# Nanobody Substitutions Against a DUF4252 Domain-Containing Protein

The target is a DUF4252 domain-containing protein from a Saprospiraceae bacterium, and the binder is a nanobody. Residues are numbered sequentially along each chain.

Target sequence: MRLLIFVISIILSCSPGYSQKYLKEFISDLKNTDEYSQWKIPTKVFKKEIKLGFKKSEIESNLNKVNSGINAVYEHNTEITDMEIEKITKIMEGYKKKMIKNDSFSEKLSLTNADENISVLTLEKNDMVTKILVLYQKKSEVRVYDFSTTIRKNEFDALVWRREFKKF

Starting nanobody, the first parent sequence: QVQLVESGGGLVQAGGSLRLSCAASGISVGFYIMAWYRQDPGKQRALVARIFYNGGTDYDDSVKGRFTISRDNAKNTVHLQMNSLKPEDTAVYYCNAGRWFLGEDYWGQGTQVTVSS

A model of the two together, with the target as the first chain:
């Protein structure tokens, strides 16, 4: 009787489906907008652009490993014209906070100016980056880029920004 | 709509200096990895210097200590200070703006740098 209760608790705590709940809810909300579209982007587009930006340098080997580790890319795109831009921003920030708190995303980059708001989030497992999520807003335009990846965390971090100030 | 315009190239004697400028419109340079590339005749463009989102920089080994990349967000410009110039620095230099996570890659028209011995 007590052993059965213990076994049930273990099974429930090991459910693999609870991650990404708020990402899925956010995408579902985007799908309910009138201008929504989804697009699978060929990975060679990103691999080619990254290679052209690099030559043999101190981080060239990291770039090649990142390029080989991009497995799939999906774009979700909409224009939300029936809502104030400030409200769109608040909704996106709310989902971002829930993704960080409840879906295990880590924020790697946040850039904001008068025209654009960009957030780069990652999912990580065993020192590997398994998902890169780019949340993009320009006024009423919203884009989400969902990268499925198998790249190491330190290789990704070197690509996004320089870490020389910490004397690696 | 995006435009990168290089200036400041020209003819200079070895040991001299040049300052290249890249004026950007249609983008904010602080939101891009900004870079300078060079191209020799018949060759692919090669990275010379770049500046990342956090202000960190990266240089080709042949120009370290002689060249400095900088960015001015208020003027929306990027610069390459080229000191102690050598004849092998002769090339066409290009400004580049990239955001790999959005698939964006923009190039200027290039500016000629010629270093005489």
């Amino acid at each position: 009787m007590r052993l059965l209760i213990f076994v049930i608790s273990i099974i429930l705590s090991c459910s693999p489906g609870y991650s990404q709940k708020y990402l899925k809810e956010f995408i579902s909300d985007l799908k309910n907008t009138d201008e929504y579209s989804q697009w699978k982007i060929p990975t060679k587009v990103f691999k080619k652009e990254i290679k052209l930006g690099f030559k043999k340098s101190e981080i060239e080997s990291n770039l090649n490993k990142v390029n080989s580790g991009i497995n799939a890319v999906y774009e979700h795109n909409t224009e939300i014209t029936d809502m104030e831009i400030e409200k769109i921003t608040k909704i996106m920030e709310g989902y971002k906070k829930k993704m960080i708190k409840n879906d295990s995303f880590s924020e790697k980059l946040s850039l904001t100016n008068a025209d654009e708001n960009i957030s780069v989030l990652t999912l990580e497992k065993n020192d590997m980056v398994t998902k890169i999520l780019v949340l993009y807003q320009k006024k009423s335009e919203v884009r989400v880029y969902d990268f499925s990846t198998t790249i190491r965390k330190n290789e990704f971090d070197a690509l996004v920004w320089r870490r020389e100030f910490k004397k690696f | 709509q995006v435009q990168l315009v290089e200036s400041g190239g020209g003819l200079v004697q070895a040991g001299g200096s040049l300052r290249l400028s890249c004026a950007a419109s249609g983008i904010s340079v602080g939101f891009y990895i900004m870079a300078w590339y060079r191209q020799d005749p018949g060759k692919q463009r090669a990275l010379v210097a770049r500046i990342f989102y956090n202000g960190g920089t990266d240089y080709d080994d042949s120009v370290k200590g002689r060249f400095t990349i900088s960015r001015d967000n208020a003027k929306n410009t990027v610069h390459l200070q080229m000191n102690s110039l050598k004849p092998e620095d002769t090339a066409v230099y290009y400004c580049n703006a990239g955001r790999w996570f959005l698939g964006e890659d923009y190039w200027g028209q290039g500016t000629q740098v010629t270093v005489s011995s």

Every structure and every binding outcome described here is computed from modeled complexes of the two proteins; none has been measured.

## Tyrosine in place of Phe31 and Phe101

What happens when tyrosine replaces both Phe31 in CDR1 and Phe101 in CDR3 of the binder? The candidate ranks far worse than the parent sequence, which stays unchanged. In the parent, Phe31 lies against target residues Leu111, Thr112, Asn113, Glu116 and Ile118, while Phe101 contacts target Leu109, Ile118 and Val134. With both tyrosines, the model finds no reliable placement. Each substitution adds a polar hydroxyl near greasy target side chains, which may be unfavorable, but this pair cannot show which one matters.

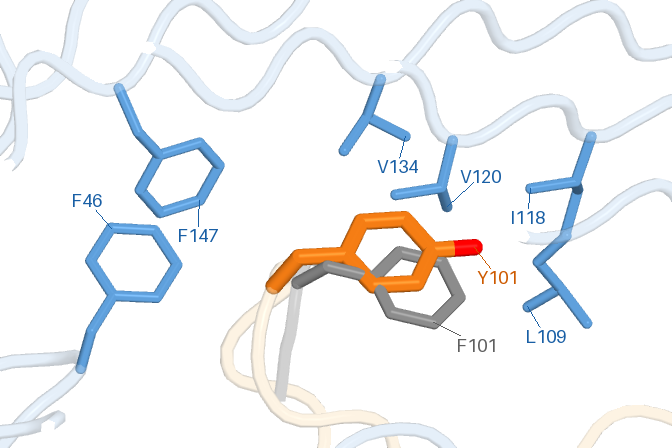
Close-up of tyrosine in place of Phe101, laid onto the earlier design's pose, with the old side chain gray, the new one orange and target residues Phe46, Leu109, Ile118, Val120, Val134 and Phe147 blue. Throughout, dashed lines are the polar contacts of just the one model drawn; a bond that most other predictions lack is treated as absent in the text.

## Methionine in place of Leu102

Can methionine do the work of Leu102, in CDR3? It is predicted to be advantageous: the candidate ranks better and becomes the new parent sequence. Both side chains rest on the target's Tyr136 and Tyr145, so the direct contacts are unchanged. The visible difference is nearby, where the binder's Trp100 now also reaches target Phe46. Methionine is nonpolar like leucine but longer and more flexible, which perhaps lets the loop settle a little differently.

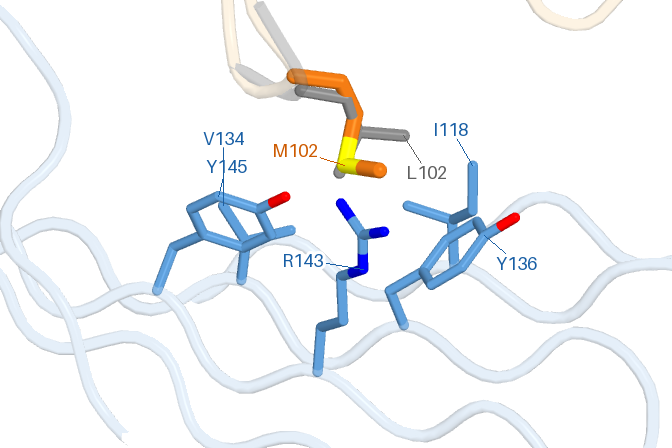
Close-up of methionine in place of Leu102, with target residues Ile118, Val134, Tyr136, Arg143 and Tyr145.

## Leucine in place of Arg99

Does CDR3 still work with leucine in place of Arg99? The candidate ranks worse, and the parent sequence is kept. Arg99 forms a salt bridge with target Glu116 and also touches target Ile118; Leu99 holds no lasting contact with the target. The whole pose shifts: the binder's Phe101 gains target Tyr145, but Leu47, Asp58 and Asp60 all lose target Phe54. The likeliest reason is charge, since leucine cannot pair with an acidic glutamate.

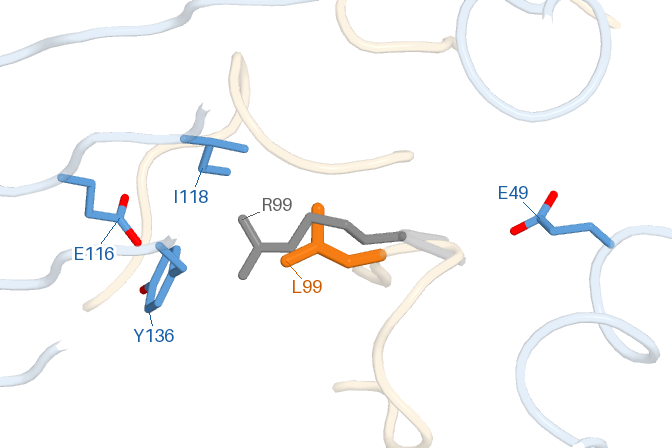
Close-up of leucine in place of Arg99, with target residues Glu49, Glu116, Ile118 and Tyr136.

## Methionine in place of Phe52, lysine in place of Asp58

How does CDR2 fare with methionine in place of Phe52 and lysine in place of Asp58? The pair is predicted to be severely damaging, and neither change is carried forward. In the parent sequence, Phe52 covers target Val160, Trp161 and Arg162, and Asp58 makes a salt bridge with that same Arg162 while touching target Phe54. The variant yields no trustworthy pose. Lysine would set a positive charge where a negative one had met Arg162, a plausible source of repulsion, though the share due to methionine stays unknown.

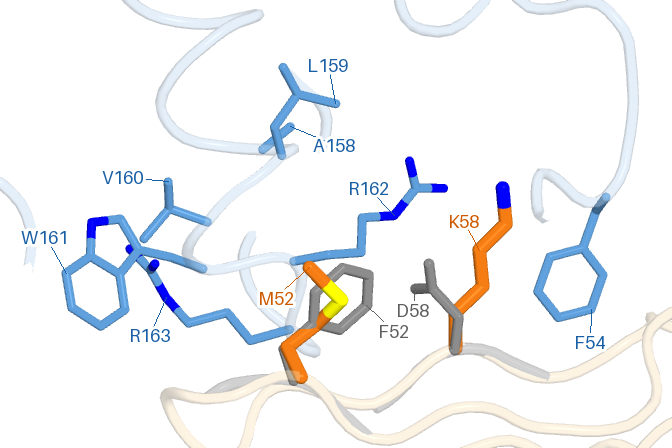
Close-up of methionine in place of Phe52 and lysine in place of Asp58, laid onto the earlier design's pose, with target residues Phe54, Ala158, Leu159, Val160, Trp161, Arg162 and Arg163.

## Serine in place of Arg50 and Tyr53

Could two small serines in CDR2 stand in for Arg50 and Tyr53? This candidate ranks far worse, so the parent sequence remains. Arg50 has only glancing contact with the target, near Leu52, Gly53 and Phe54. Tyr53 is more engaged, lying on target Leu109 and Leu111. No dependable arrangement emerges for the variant. Serine is too small to replace the broad surface of tyrosine, which may account for much of the loss, but the two changes were not separated.

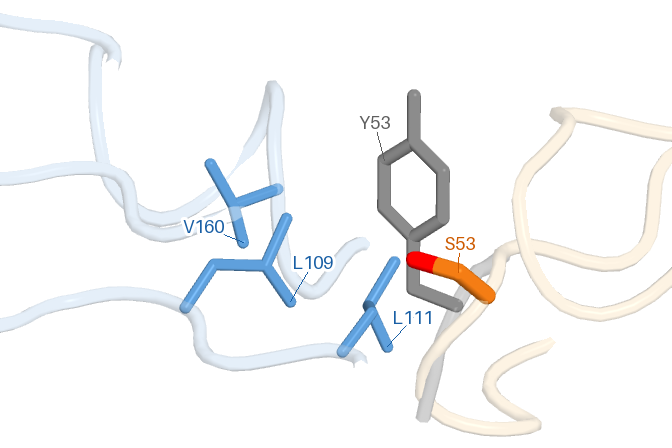
Close-up of serine in place of Tyr53, laid onto the earlier design's pose, with target residues Leu109, Leu111 and Val160.

## Phenylalanine in place of Asn54, glycine in place of Asp105

What if Asn54 in CDR2 becomes phenylalanine while Asp105 in CDR3 becomes glycine? A large predicted loss follows, and both original residues stay. The Asn54 side chain hydrogen-bonds to the backbone of target Trp161 and rests against that residue; Asp105 forms a salt bridge with target Lys48. The model cannot place the variant with confidence. Neither replacement has a side chain able to form the polar interaction it displaces, a reasonable explanation for the pair but not for either one alone.

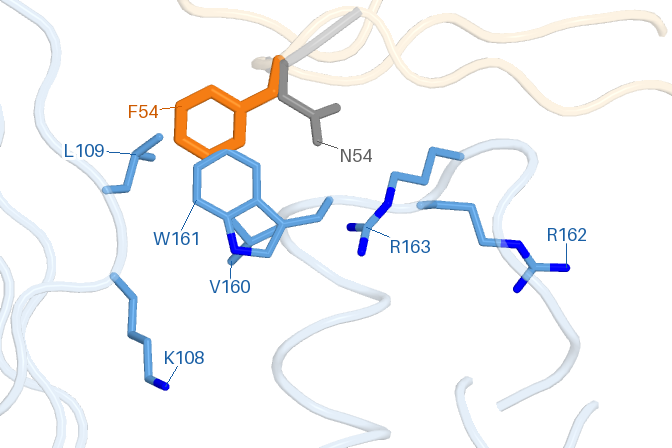
Close-up of phenylalanine in place of Asn54, laid onto the earlier design's pose, with target residues Lys108, Leu109, Val160, Trp161, Arg162 and Arg163.

## Tyrosine in place of Phe31, serine in place of Phe52

Is tyrosine in place of Phe31 better accepted alongside serine in place of Phe52? The combination is predicted to destabilize the complex badly, leaving the parent sequence as it was. Phe31 contacts target Leu111, Thr112, Asn113, Glu116 and Ile118; Phe52 contacts target Val160, Trp161 and Arg162. Again the variant has no pose worth relying on. Serine gives up most of the nonpolar surface of Phe52, a possible contributor, but the blame cannot yet be divided.

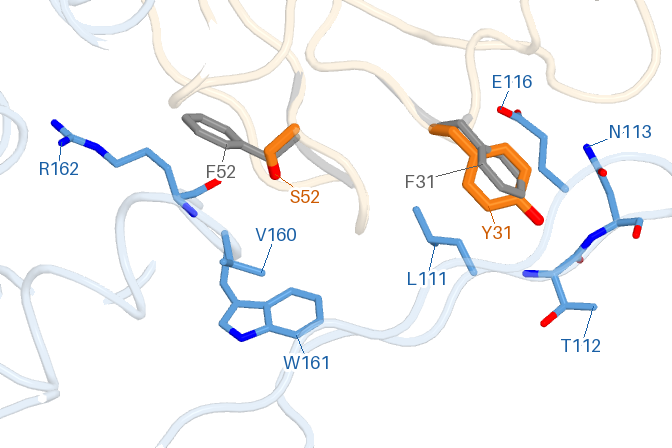
Close-up of tyrosine in place of Phe31 and serine in place of Phe52, laid onto the earlier design's pose, with target residues Leu111, Thr112, Asn113, Glu116, Val160, Trp161 and Arg162.

## Tyrosine in place of Phe31

And tyrosine in place of Phe31 with nothing else changed? On its own it ranks far worse, and Phe31 is retained. This isolates the substitution: it is enough by itself for a large predicted loss, so the two earlier pairs containing it say little about their partner changes. Tyrosine keeps the aromatic ring, so the added hydroxyl is the natural suspect, perhaps poorly suited to a spot beside target Leu111 and Ile118. With no confident model of the variant, that remains an inference.

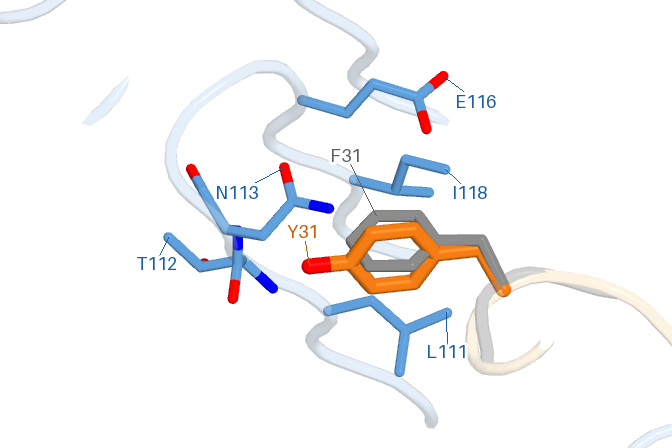
Close-up of tyrosine in place of Phe31, laid onto the earlier design's pose, with target residues Leu111, Thr112, Asn113, Glu116 and Ile118.

## Serine in place of Asn54, lysine in place of Arg99

Are milder swaps, serine in place of Asn54 and lysine in place of Arg99, any easier to absorb? They are predicted to be strongly damaging together, and the parent sequence stands. Asn54 bonds to the backbone of target Trp161, and Arg99 pairs with target Glu116. Serine remains polar and lysine remains positive, so gross chemistry does not explain the result. Both are smaller than what they replace and may reach less well, but the uncertain pose leaves the cause open.

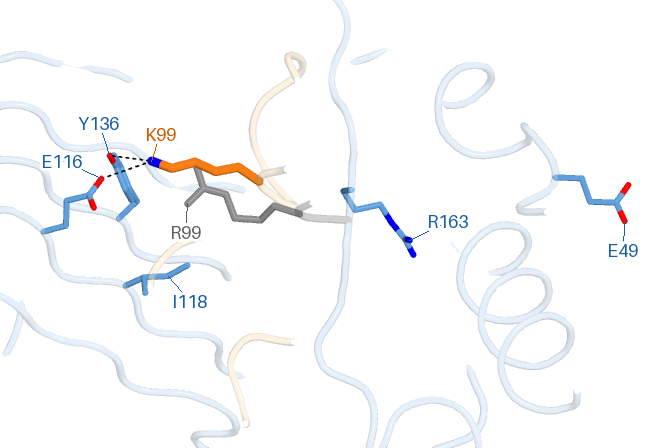
Close-up of lysine in place of Arg99, with target residues Glu49, Glu116, Ile118, Tyr136 and Arg163.

## Leucine in place of Tyr53

Will leucine serve in place of Tyr53 in CDR2? The candidate ranks worse, and the tyrosine stays. Leu53 still touches target Leu109 and Leu111, just as Tyr53 does, so the local contacts do not reveal the problem. The pose, however, shifts: the binder's Leu47, Asp58 and Asp60 lose target Phe54, while Asp58 picks up target Ile59. Leucine lacks the aromatic ring and hydroxyl of tyrosine, and that difference may be what lets the binder drift.

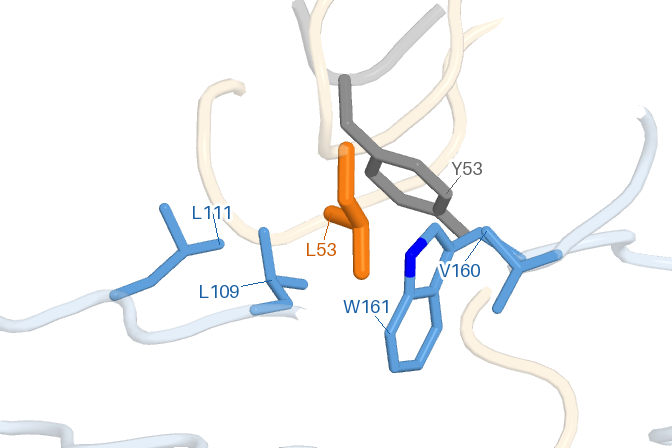
Close-up of leucine in place of Tyr53, with target residues Leu109, Leu111, Val160 and Trp161.

## Tryptophan in place of Phe31

If a hydroxyl is unwelcome at position 31, what about a larger aromatic, tryptophan in place of Phe31? This too brings a large predicted loss, and the parent sequence is unchanged. The contacts at stake are again target Leu111, Thr112, Asn113, Glu116 and Ile118, and the model does not settle on a credible pose. Tryptophan is bulkier than phenylalanine, so limited room is a fair guess.

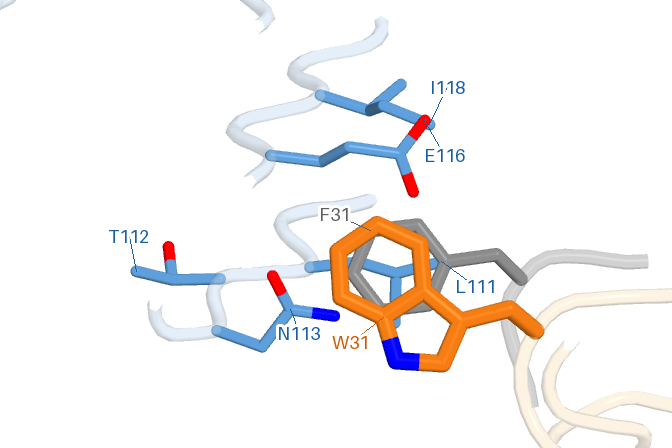
Close-up of tryptophan in place of Phe31, with target residues Leu111, Thr112, Asn113, Glu116 and Ile118.

## Asparagine in place of Phe52, aspartate in place of Gly98

What do asparagine in place of Phe52, in CDR2, and aspartate in place of Gly98, in CDR3, do together? The pair ranks far better, and both changes pass into the new parent sequence. Asn52 touches only target Trp161, giving up Val160 and Arg162. Asp98, where glycine had made little contact, forms a salt bridge with target Arg162. The binder's Ile33 and Arg50 also gain contact with Arg162, and Arg50 hydrogen-bonds to its backbone. The new pairing of opposite charges is the likeliest benefit, although the two changes were never tested apart.

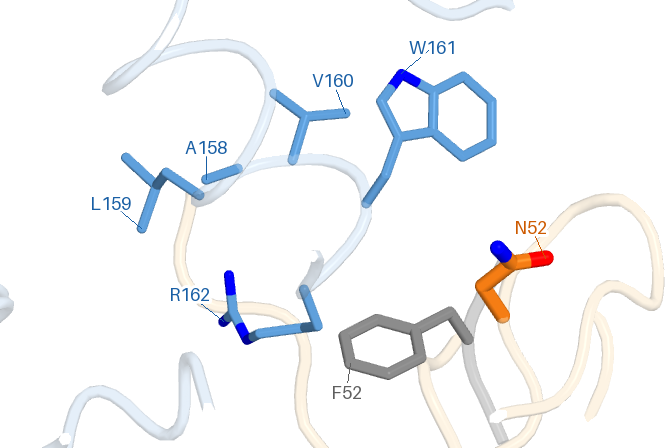
Close-up of asparagine in place of Phe52, with target residues Ala158, Leu159, Val160, Trp161 and Arg162.

## Serine in place of Asn52, tryptophan in place of Phe101

Starting from that parent, how do serine in place of Asn52 and tryptophan in place of Phe101 perform? The candidate ranks far worse, and neither is kept. Ser52 has only a faint contact with target Trp161. Trp101 holds target Val134 and gains Phe147, but loses Leu109, Ile118 and Val120. Elsewhere, the binder's Asp60 loses target Phe54, and Trp100 loses its hydrogen bond to the backbone of target Phe46. The bulk of tryptophan may disturb the CDR3 fit, with serine's part undetermined.

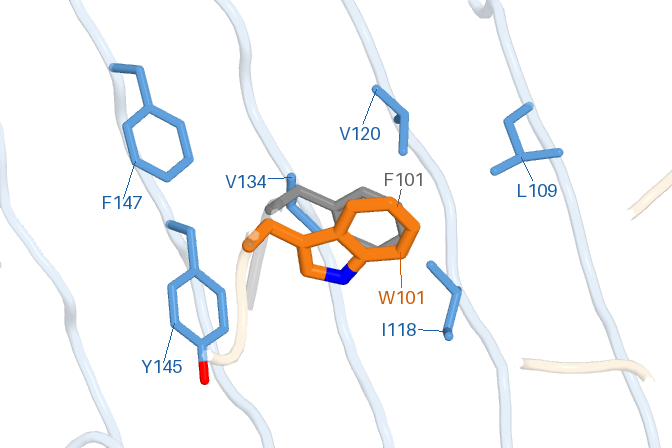
Close-up of tryptophan in place of Phe101, with target residues Leu109, Ile118, Val120, Val134, Tyr145 and Phe147.

## Leucine in place of Phe31 and Arg50

Can leucine replace both Phe31 in CDR1 and Arg50 in CDR2? The pair is predicted to stabilize the complex: it ranks better, and both leucines enter the parent sequence. Leu31 keeps target Leu111, Asn113 and Glu116 but drops Thr112 and Ile118. Leu50 gives up hydrogen bonds to the backbone of target Lys51 and Arg162, retaining only a light touch on Arg162. In exchange, the binder's Tyr37 hydrogen-bonds to Arg162, Trp100 reaches target Val160, and Asp105 touches target Lys48. Removing a positive charge near two positive target residues may help, but the gain belongs to the pair.

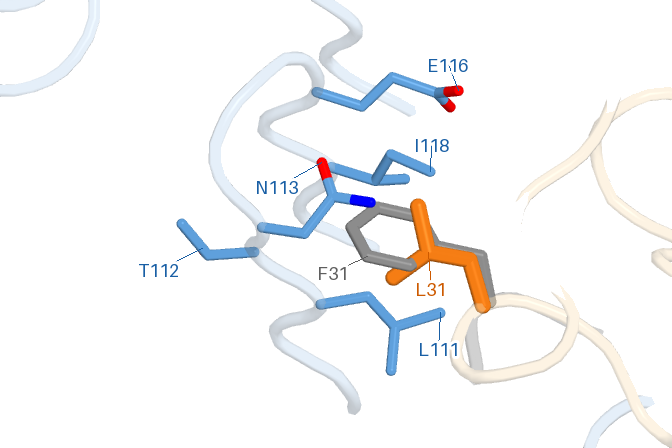
Close-up of leucine in place of Phe31, with target residues Leu111, Thr112, Asn113, Glu116 and Ile118.

## Isoleucine in place of Leu31, valine in place of Met102

Do the close relatives isoleucine, in place of Leu31, and valine, in place of Met102, preserve the fit? They are predicted to be highly damaging together, so the parent sequence keeps Leu31 and Met102. Ile31 makes the same target contacts as Leu31, which offers no explanation. Val102 keeps target Tyr145 but loses Tyr136, and Trp100 trades its packing against target Phe46 for a hydrogen bond to the backbone of Leu159. Valine is shorter than methionine, a possible cause, yet these modest changes hardly account for so large a drop.

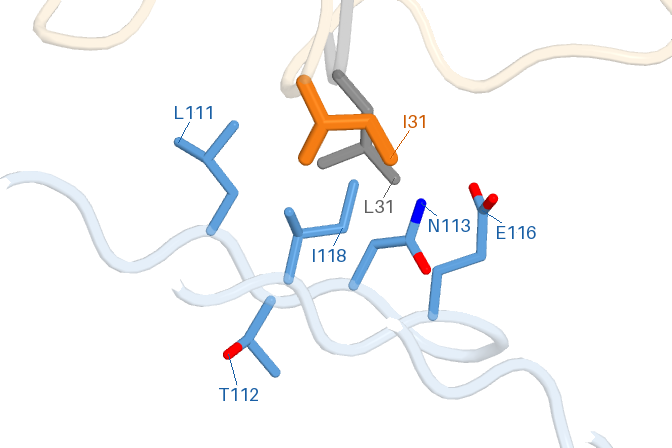
Close-up of isoleucine in place of Leu31, with target residues Leu111, Thr112, Asn113, Glu116 and Ile118.

## The overall best

The best-ranked design carries leucine in place of Phe31 and Arg50, asparagine in place of Phe52, aspartate in place of Gly98 and methionine in place of Leu102. It is predicted to rank far better than the starting nanobody.

Final sequence: QVQLVESGGGLVQAGGSLRLSCAASGISVGLYIMAWYRQDPGKQRALVALINYNGGTDYDDSVKGRFTISRDNAKNTVHLQMNSLKPEDTAVYYCNADRWFMGEDYWGQGTQVTVSS

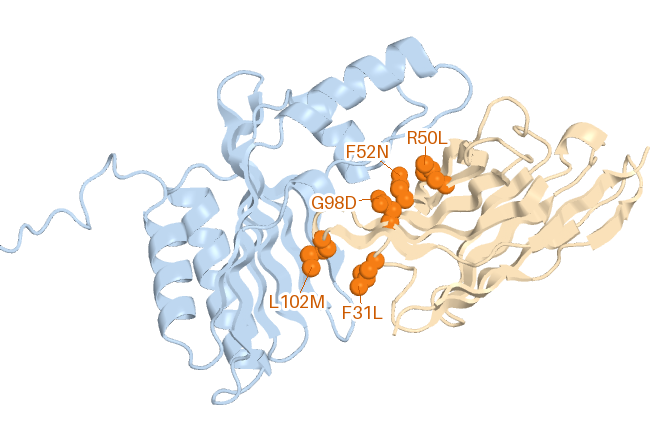
The whole final complex, with the target pale blue, the binder pale orange and the side chains that differ from the start shown as orange spheres.

## What this target wants from a binder

The predictions favor a nonpolar core flanked by well-placed charges. At binder position 31, they favor a nonpolar side chain of moderate size: tyrosine and tryptophan each fail alone, while leucine succeeds alongside a change at 50. Position 53 favors tyrosine over leucine. In CDR3, Trp100 and Phe101 cover much of the target's greasy surface, and position 102 favors methionine, slightly flexible and nonpolar, against target Tyr136 and Tyr145.

The charges should complement the target. Arg99 suits Glu116, and losing its charge is costly; Asp98 faces Lys48 and Arg162, and arrived with a large predicted gain shared with Asn52. Asn54 is best kept beside Trp161, since both variants changing it fared badly, though never alone.

What to avoid is a hydroxyl or extra bulk at 31, loss of the arginine at 99, and, more tentatively, positive charge at 58 near Arg162 or tryptophan at 101. Similar-looking residues are not safely interchangeable here, and matching contacts do not guarantee a matching predicted outcome.